Client: The target is a PAS domain-containing protein from Selenomonas sp.: MHQADGRILYANDALVTLFGCKTAEAFRTFSKGKASTLIHPDDKARVKAALAAQSSAKDTTATTRCRIVTQDGTTKHVCIITRQVPDEERGVVSYSVIVEEENMA

The starting nanobody, numbered sequentially, is: QVQLQESGGGLVQTGGSLRLSCKASGRLSDNYAVAWSRQAPGKQREFVASIYWGSGNTYYSGSVKGRFTVSRDNAKETVYLQMNDLKPEDSAVYYCAAYNYALGFLFGPDEYYWGRGTQVTVSS

Computed backbone of the complex, before any changes:
């Protein structure tokens, strides 16, 4: 699969719980299978601008900080670290780690 | 804004070669990647090859590895797909897409620039 299209292939239990979802199916419904849905609406333009301006010393890694919105509407501050890895079937697969930064501010 | 135009498609016999071009109308920054995909009638679009603009790193699907080569010409804002040892199953419409790879992690197809496609037909 072309992994640059932002579709969620897998979400582990920690991620599902972070968004306040009880099941992976609830998370899939909530997110509509798209990573962009998870970002707070007011942060999307800023995140796009920050990512677009980001100088790449390594083409395979991106880092951004933003707010996310959980299923019940709660906001959390996170750092999203994404790494692209080659895949012979899909070309490139993206792996994301989302770290909550609420207690670190 | 970036607009893409593919060219170089056509009819070729099995075992033959073609070179496709994907010309960008705007300047591609080092954060961009260009990918080739293809779609045959009745099949889903599949990944073929990609090149990262800044690093020059290339990636290939297993079905084309060893036969196809992707390359770039930064001065012309152009990406090439050299297709060798063509087979009938390579017949498809070939598309190029340009995307900021960091945006592609979080923002889907709305952030990609797509070409209109070029037909490749490989006769047996």
């Amino acid at each position: 699969m072309h992994q640059a299209d932002g579709r969620i292939l897998y979400a582990n239990d920690a991620l599902v719980t972070l968004f306040g979802c009880k099941t992976a199916e609830a998370f899939r419904t909530f997110s509509k299978g798209k990573a962009s849905t998870l970002i707070h609406p007011d942060d999307k333009a800023r995140v796009k601008a920050a990512l677009a301006a980001q100088s790449s010393a390594k083409d395979t890694t991106a880092t951004t900080r933003c707010r996310i919105v959980t299923q019940d509407g709660t906001t959390k501050h996170v750092c999203i670290i994404t790494r692209q890895v080659p895949d012979e079937e899909r070309g490139v697969v993206s792996y994301s780690v989302i770290v909550e930064e609420e207690n670190m501010a | 804004q970036v607009q893409l135009q593919e060219s170089g498609g056509g009819l070729v016999q099995t075992g033959g070669s073609l070179r496709l071009s994907c010309k960008a109308s705007g300047r591609l920054s080092d954060n961009y990647a260009v990918a080739w995909s293809r779609q045959a009638p009745g099949k889903q679009r599949e990944f073929v090859a990609s090149i990262y603009w800044g690093s020059g790193n290339t990636y290939y699907s297993g079905s084309v590895k060893g036969r196809f080569t992707v390359s770039r010409d930064n001065a012309k804002e152009t990406v090439y797909l050299q297709m060798n040892d063509l087979k009938p199953e390579d017949s498809a419409v070939y598309y190029c897409a340009a995307y900021n790879y960091a945006l592609g992690f979080l923002f889907g197809p709305d952030e990609y620039y797509w070409g209109r496609g070029t037909q490749v037909t490989v006769s047996s």

Consultant: All structures and outcomes here are computed predictions about the interface, not measurements.

Client: What does Ser29→Tyr/Phe105→Asp do?

Consultant: It outperforms the start in silico and becomes the template, the design we build on. In CDR1, Tyr29 adds packing against target Ser55. In CDR3, Phe105 lay against target Ala62, Thr82 and Gln84; with the pose shifted, Asp105 hydrogen-bonds to target Gly6 and Ser94, despite the like charge of Asp5 nearby. Either mutation could be responsible.

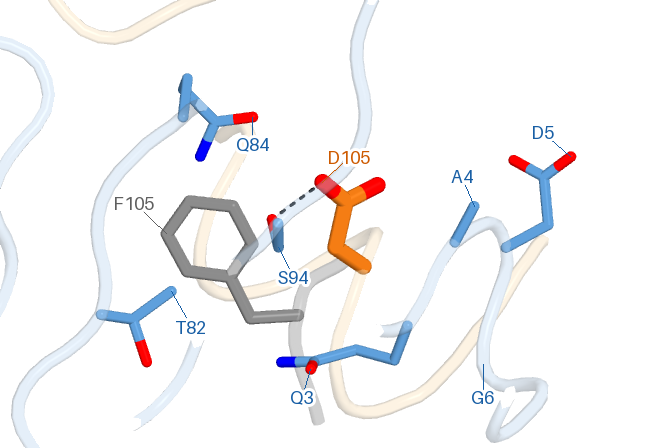
Phe105→Asp near target Gly6 and Ser94, with the old side chain gray, the new orange and target residues blue. These views use one predicted model apiece and draw its polar contacts as dashes; the text follows the consensus of the predictions, so the two can differ.

Client: And Asn31→Ser?

Consultant: It underperforms badly in silico. Asn31 hydrogen-bonds to the backbone of target Gln54 and rests against Ser55. Serine may be too short for this, and no reliable pose emerges.

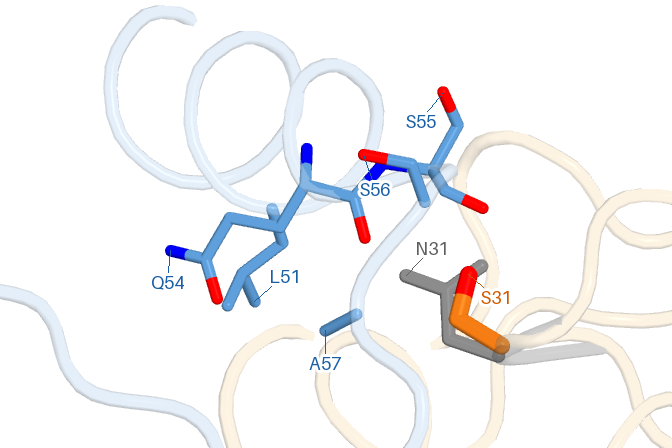
Asn31→Ser, overlaid on the template's pose, near target Gln54 and Ser55.

Client: What about Asp30→Ser/Tyr101→Arg/Leu103→Glu/Pro109→Gln?

Consultant: This set heavily underperforms in silico, leaving the binder's placement uncertain. In the template, Asp30 meets target Lys58, Tyr101 meets Gln84, Leu103 covers Lys48 and Leu51, and Pro109 grazes Asp5. Putting charge against target Leu51 may hurt, but the effects are entangled.

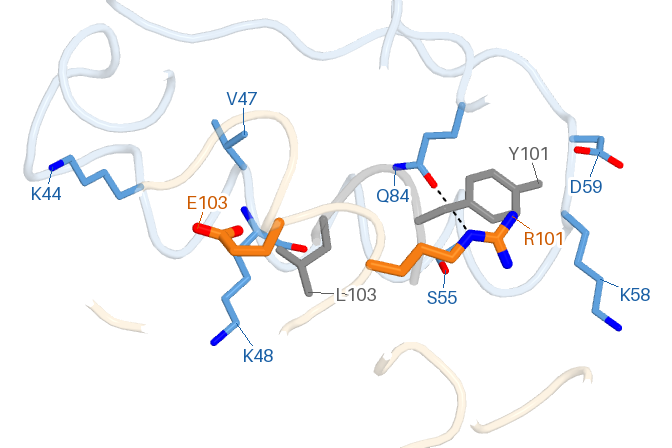
Tyr101→Arg/Leu103→Glu with target Lys48 and Gln84.

Client: How does Phe107→Asp fare?

Consultant: In silico, it underperforms by a wide margin. Phe107 nestles among target Ser36, Ile39, Lys44, Val47 and Lys48. A small carboxylate probably cannot replace that hydrophobic packing, and the complex is poorly defined.

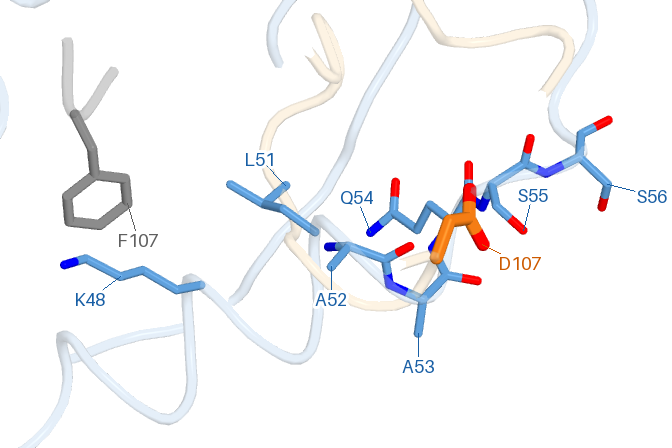
Phe107→Asp, overlaid on the template's pose, near target Lys48 and Leu51.

Client: And Asp30→Ser alone?

Consultant: That sharply underperforms in silico, with no dependable pose. Serine may offer too little to target Lys58, which Asp30 leans against.

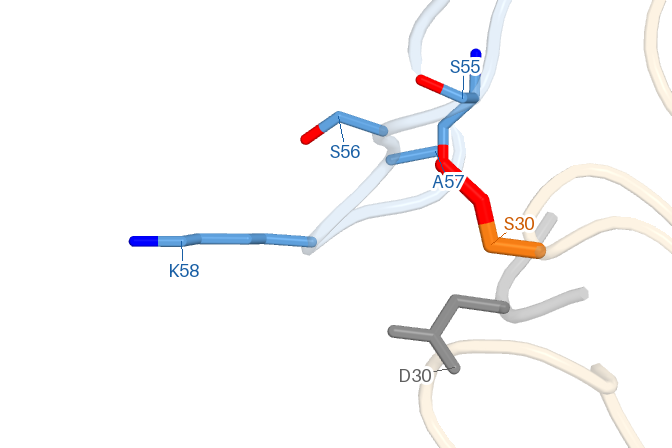
Asp30→Ser beside target Ser55 through Lys58.

Client: What comes of Asp30→Tyr/Phe107→Leu?

Consultant: The pair underperforms severely in silico and cannot be placed reliably. It alters both the contact with target Lys58 and the packing around Ile39 and Val47. Leucine may fill that patch less well than a ring, though this round cannot separate the mutations.

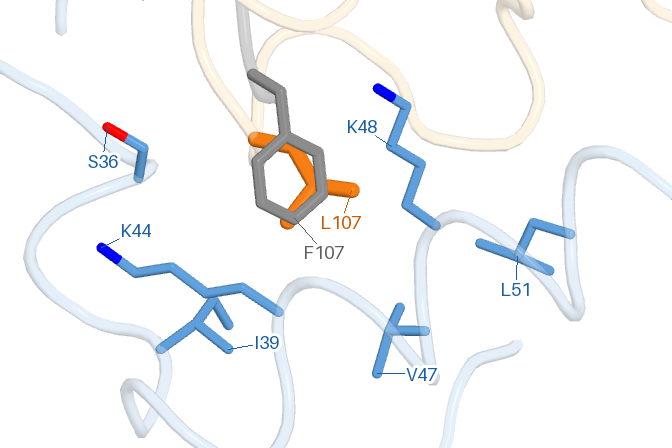
Phe107→Leu among target Ile39, Val47 and Lys48.

Client: And Tyr101→Pro/Asp105→Phe?

Consultant: It greatly underperforms in silico, without a trustworthy pose. It removes the ring lying on target Gln84 and the carboxylate bonded to target Ser94; either loss might matter.

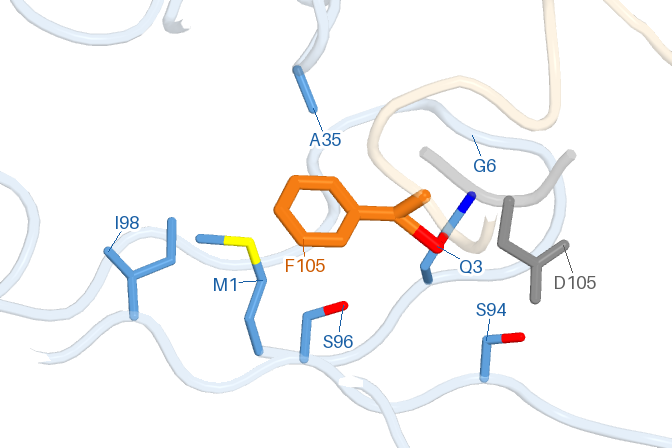
Asp105→Phe near target Gln3, Gly6 and Ser94.

Client: What about Asn31→Leu/Ala102→Gly?

Consultant: The template far outperforms it in silico, and its pose is uncertain. Leucine cannot make Asn31's side-chain hydrogen bond to target Gln54. Ala102 only brushes target Leu51 and Ala62, but glycine might loosen CDR3.

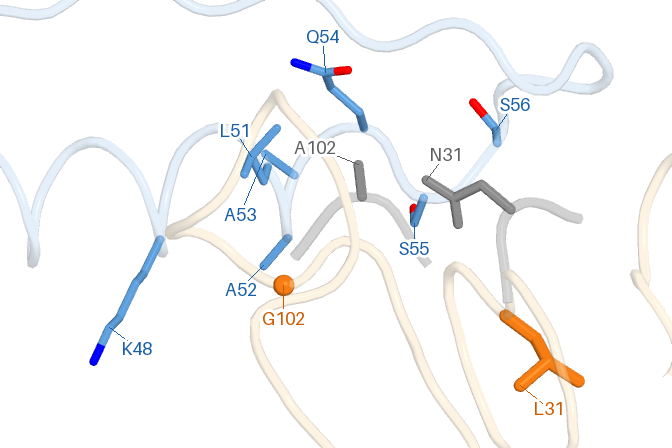
Asn31→Leu/Ala102→Gly, overlaid on the template's pose, near target Leu51 and Gln54.

Client: And Asp30→Tyr alone?

Consultant: This outperforms in silico and is the new template. Where aspartate met only target Lys58, tyrosine spreads over Ser56, Ala57 and Lys58, and its backbone bonds to that of Ser55. Binder Asn31 also gains hydrogen bonds to the target backbone at Ser55, Ala57 and Asp59. Covering this loop seems more useful than negative charge, and Phe107→Leu now looks like the liability in the earlier pair.

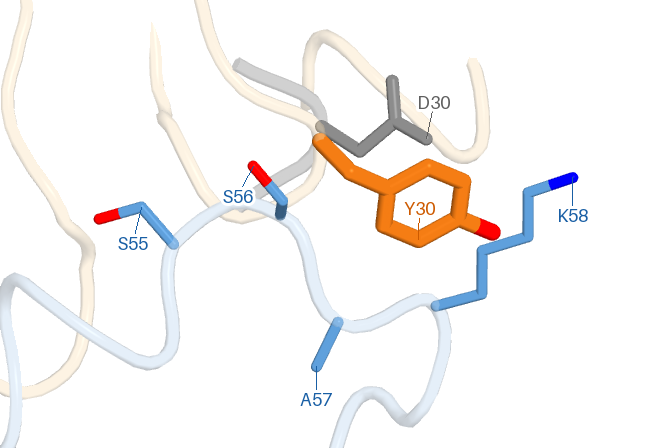
Asp30→Tyr beside target Ser55 through Lys58.

Client: What does Leu106→Gln do?

Consultant: It underperforms badly in silico, giving no credible pose. Leu106 sits against target Ala35 and Ile39 while pairing backbones with Ser36. In this template, a polar amide may suit those nonpolar neighbors poorly.

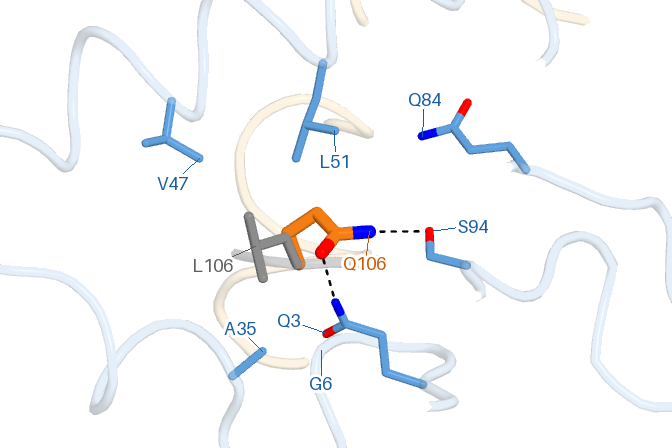
Leu106→Gln with target Ala35, Val47 and Leu51.

Client: How about Tyr101→Pro alone?

Consultant: It outperforms in silico and is carried forward. Tyrosine hydrogen-bonded to the target backbone at Thr60 and Thr82 and touched Arg83 and Gln84; proline keeps only Gln84. The contacts don't explain the gain, though proline may stiffen CDR3 in a useful shape.

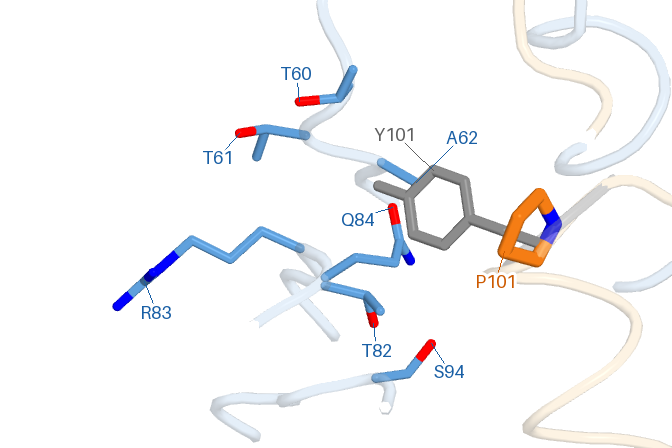
Tyr101→Pro near target Thr60, Thr82 and Gln84.

Client: And Ser55→Asp/Leu106→Gln on the binder?

Consultant: Together they underperform heavily in silico, with the placement unresolved. The binder's Ser55, in CDR2, has no consistent target contact, so suspicion falls on losing leucine against target Ala35 and Ile39.

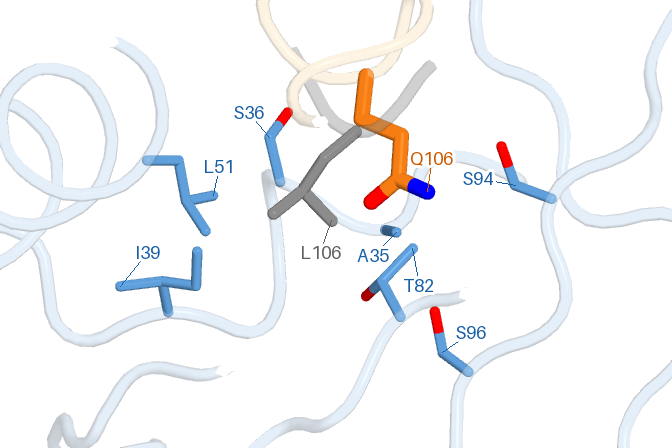
Leu106→Gln near target Ala35, Ser36 and Ile39.

Client: What about Leu106→Gln alone, now that Pro101 is present?

Consultant: Again it underperforms severely in silico, with no reliable pose. Replacing the leucine beside target Ile39 is enough for that, without binder Asp55.

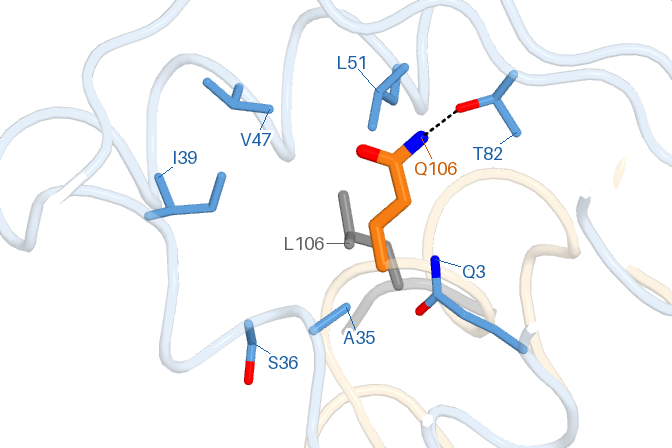
Leu106→Gln with target Ala35, Ile39 and Val47.

Client: And Ala33→Leu/Gly104→Ala/Leu106→Gln/Tyr112→Lys?

Consultant: This combination outperforms in silico, and all four join the template. Leu33 grazes target Val92, where alanine had no steady contact. Ala104 turns glycine's light touch on target Gly6 into a backbone hydrogen bond. Lys112 replaces tyrosine's hydrogen bond to target Asp5 with a salt bridge. Gln106 keeps leucine's contacts and adds a hydrogen bond to the backbone of target Ala35. Its companions apparently make glutamine acceptable, but none can be credited individually.

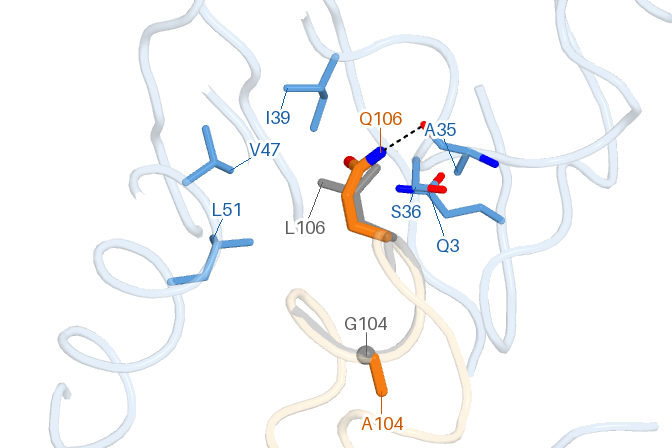
Gly104→Ala/Leu106→Gln near target Gln3, Ala35 and Ile39.

Client: What happens with Tyr30→Arg/Tyr52→Trp/Phe107→Tyr/Glu111→Asp?

Consultant: In silico it greatly underperforms, and no clear pose emerges. It disturbs Tyr30's packing on target Ser56 and Lys58, adds a hydroxyl to the ring facing target Ile39 and Val47, and shortens the acid paired with target Lys48. Binder Tyr52 only skims target Gln84 and Val92. Any of the four could contribute.

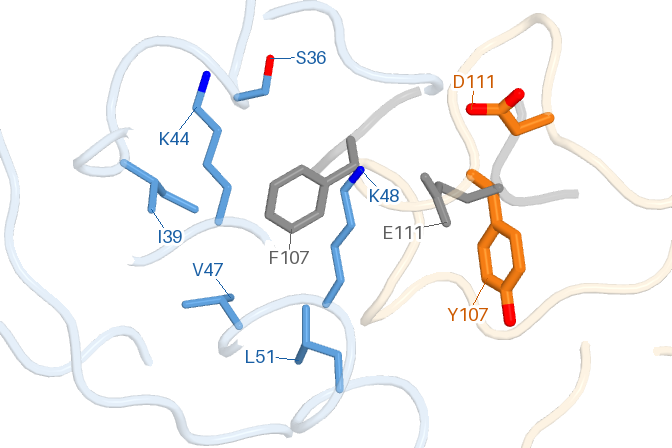
Phe107→Tyr/Glu111→Asp, overlaid on the template's pose, near target Ile39 and Lys48.

Client: And Gly108→Leu?

Consultant: It underperforms by a large margin in silico. Glycine lightly touches target Asp5 and Gly6; leucine presses against Asp5, while binder Tyr29 loses target Ser56. Such modest changes hardly explain the drop, so perhaps CDR3 needs glycine's backbone freedom here.

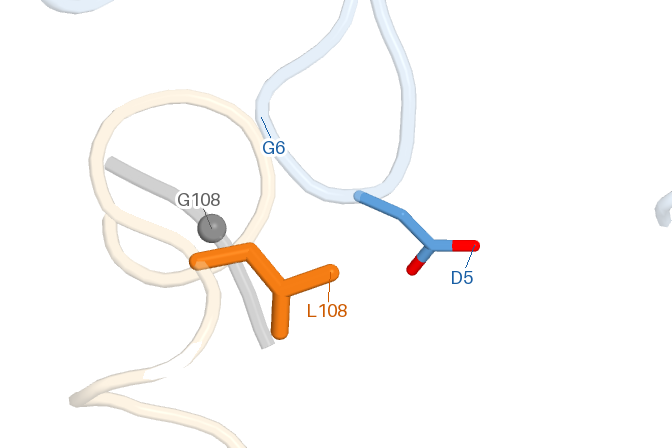
Gly108→Leu beside target Asp5 and Gly6.

Client: What about Tyr52→Trp/Asn100→Val/Phe107→Gly/Pro109→Asn?

Consultant: That variant sharply underperforms in silico and has no dependable placement. Valine cannot reproduce Asn100's hydrogen bonds to target Ser55 and the Leu51 backbone, and glycine strips away Phe107's packing. These seem likelier causes than changing the peripheral Tyr52, or Pro109 against target Asp5, but nothing isolates them.

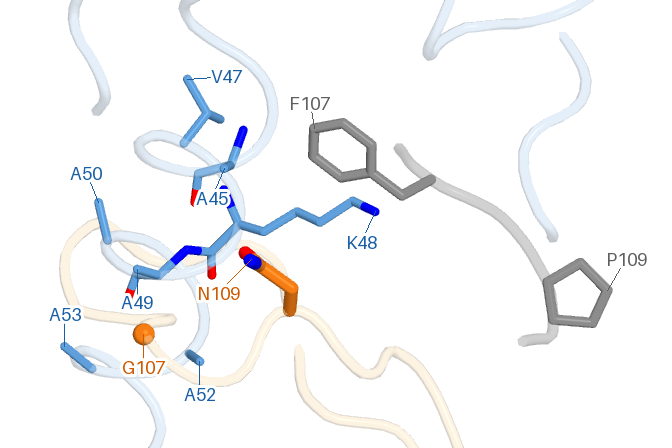
Phe107→Gly/Pro109→Asn, overlaid on the template's pose, near target Val47 and Lys48.

Client: And Asp105→Leu?

Consultant: The template far outperforms it in silico. Leucine keeps the backbone bond to target Gly6 and contacts Ala4, Val92, Val93 and Ser94, but loses aspartate's hydrogen bonds to Ser94 and the Asp5 backbone. Those bonds appear worth more than nonpolar packing or relief from the like charge.

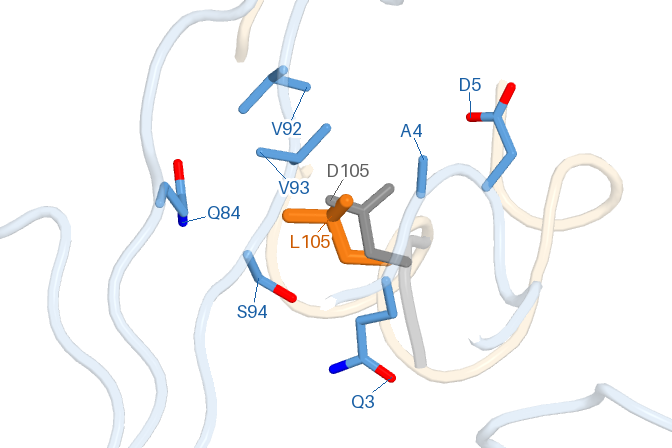
Asp105→Leu near target Asp5, Val92 and Ser94.

Client: Which design is best overall?

Consultant: The one carrying Ser29→Tyr/Asp30→Tyr/Ala33→Leu/Tyr101→Pro/Gly104→Ala/Phe105→Asp/Leu106→Gln/Tyr112→Lys. It far outperforms the start in silico, with a confidently predicted interface: QVQLQESGGGLVQTGGSLRLSCKASGRLYYNYLVAWSRQAPGKQREFVASIYWGSGNTYYSGSVKGRFTVSRDNAKETVYLQMNDLKPEDSAVYYCAAYNPALADQFGPDEKYWGRGTQVTVSS

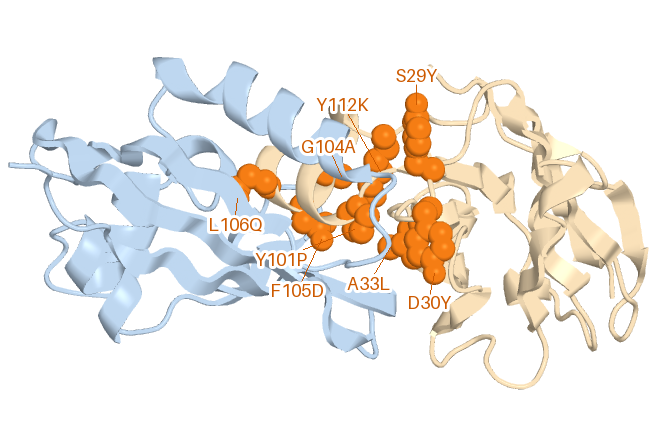
The final complex, target pale blue and binder pale orange, with side chains changed from the start as orange spheres.

Client: So what does this target want from a binder?

Consultant: In CDR1, the predictions favor tyrosines at 29 and 30 and a hydrogen-bonding Asn31 along target residues 54 to 58. In CDR3, they favor proline at 101, aspartate at 105 bonding to target Ser94, phenylalanine at 107 against target Ile39 and Val47, and glycine at 108. Binder Asn100, Leu103 and Ala104 also line the modelled interface, while Glu111 and Lys112 complement target Lys48 and Asp5, though none of these is tested alone.

The predictions discourage serine at 30 or 31, a hydrophobic residue at 105, replacing Phe107, and bulk at 108. They accept glutamine at 106 only in the design that also carries Leu33, Ala104 and Lys112; otherwise they favor leucine there.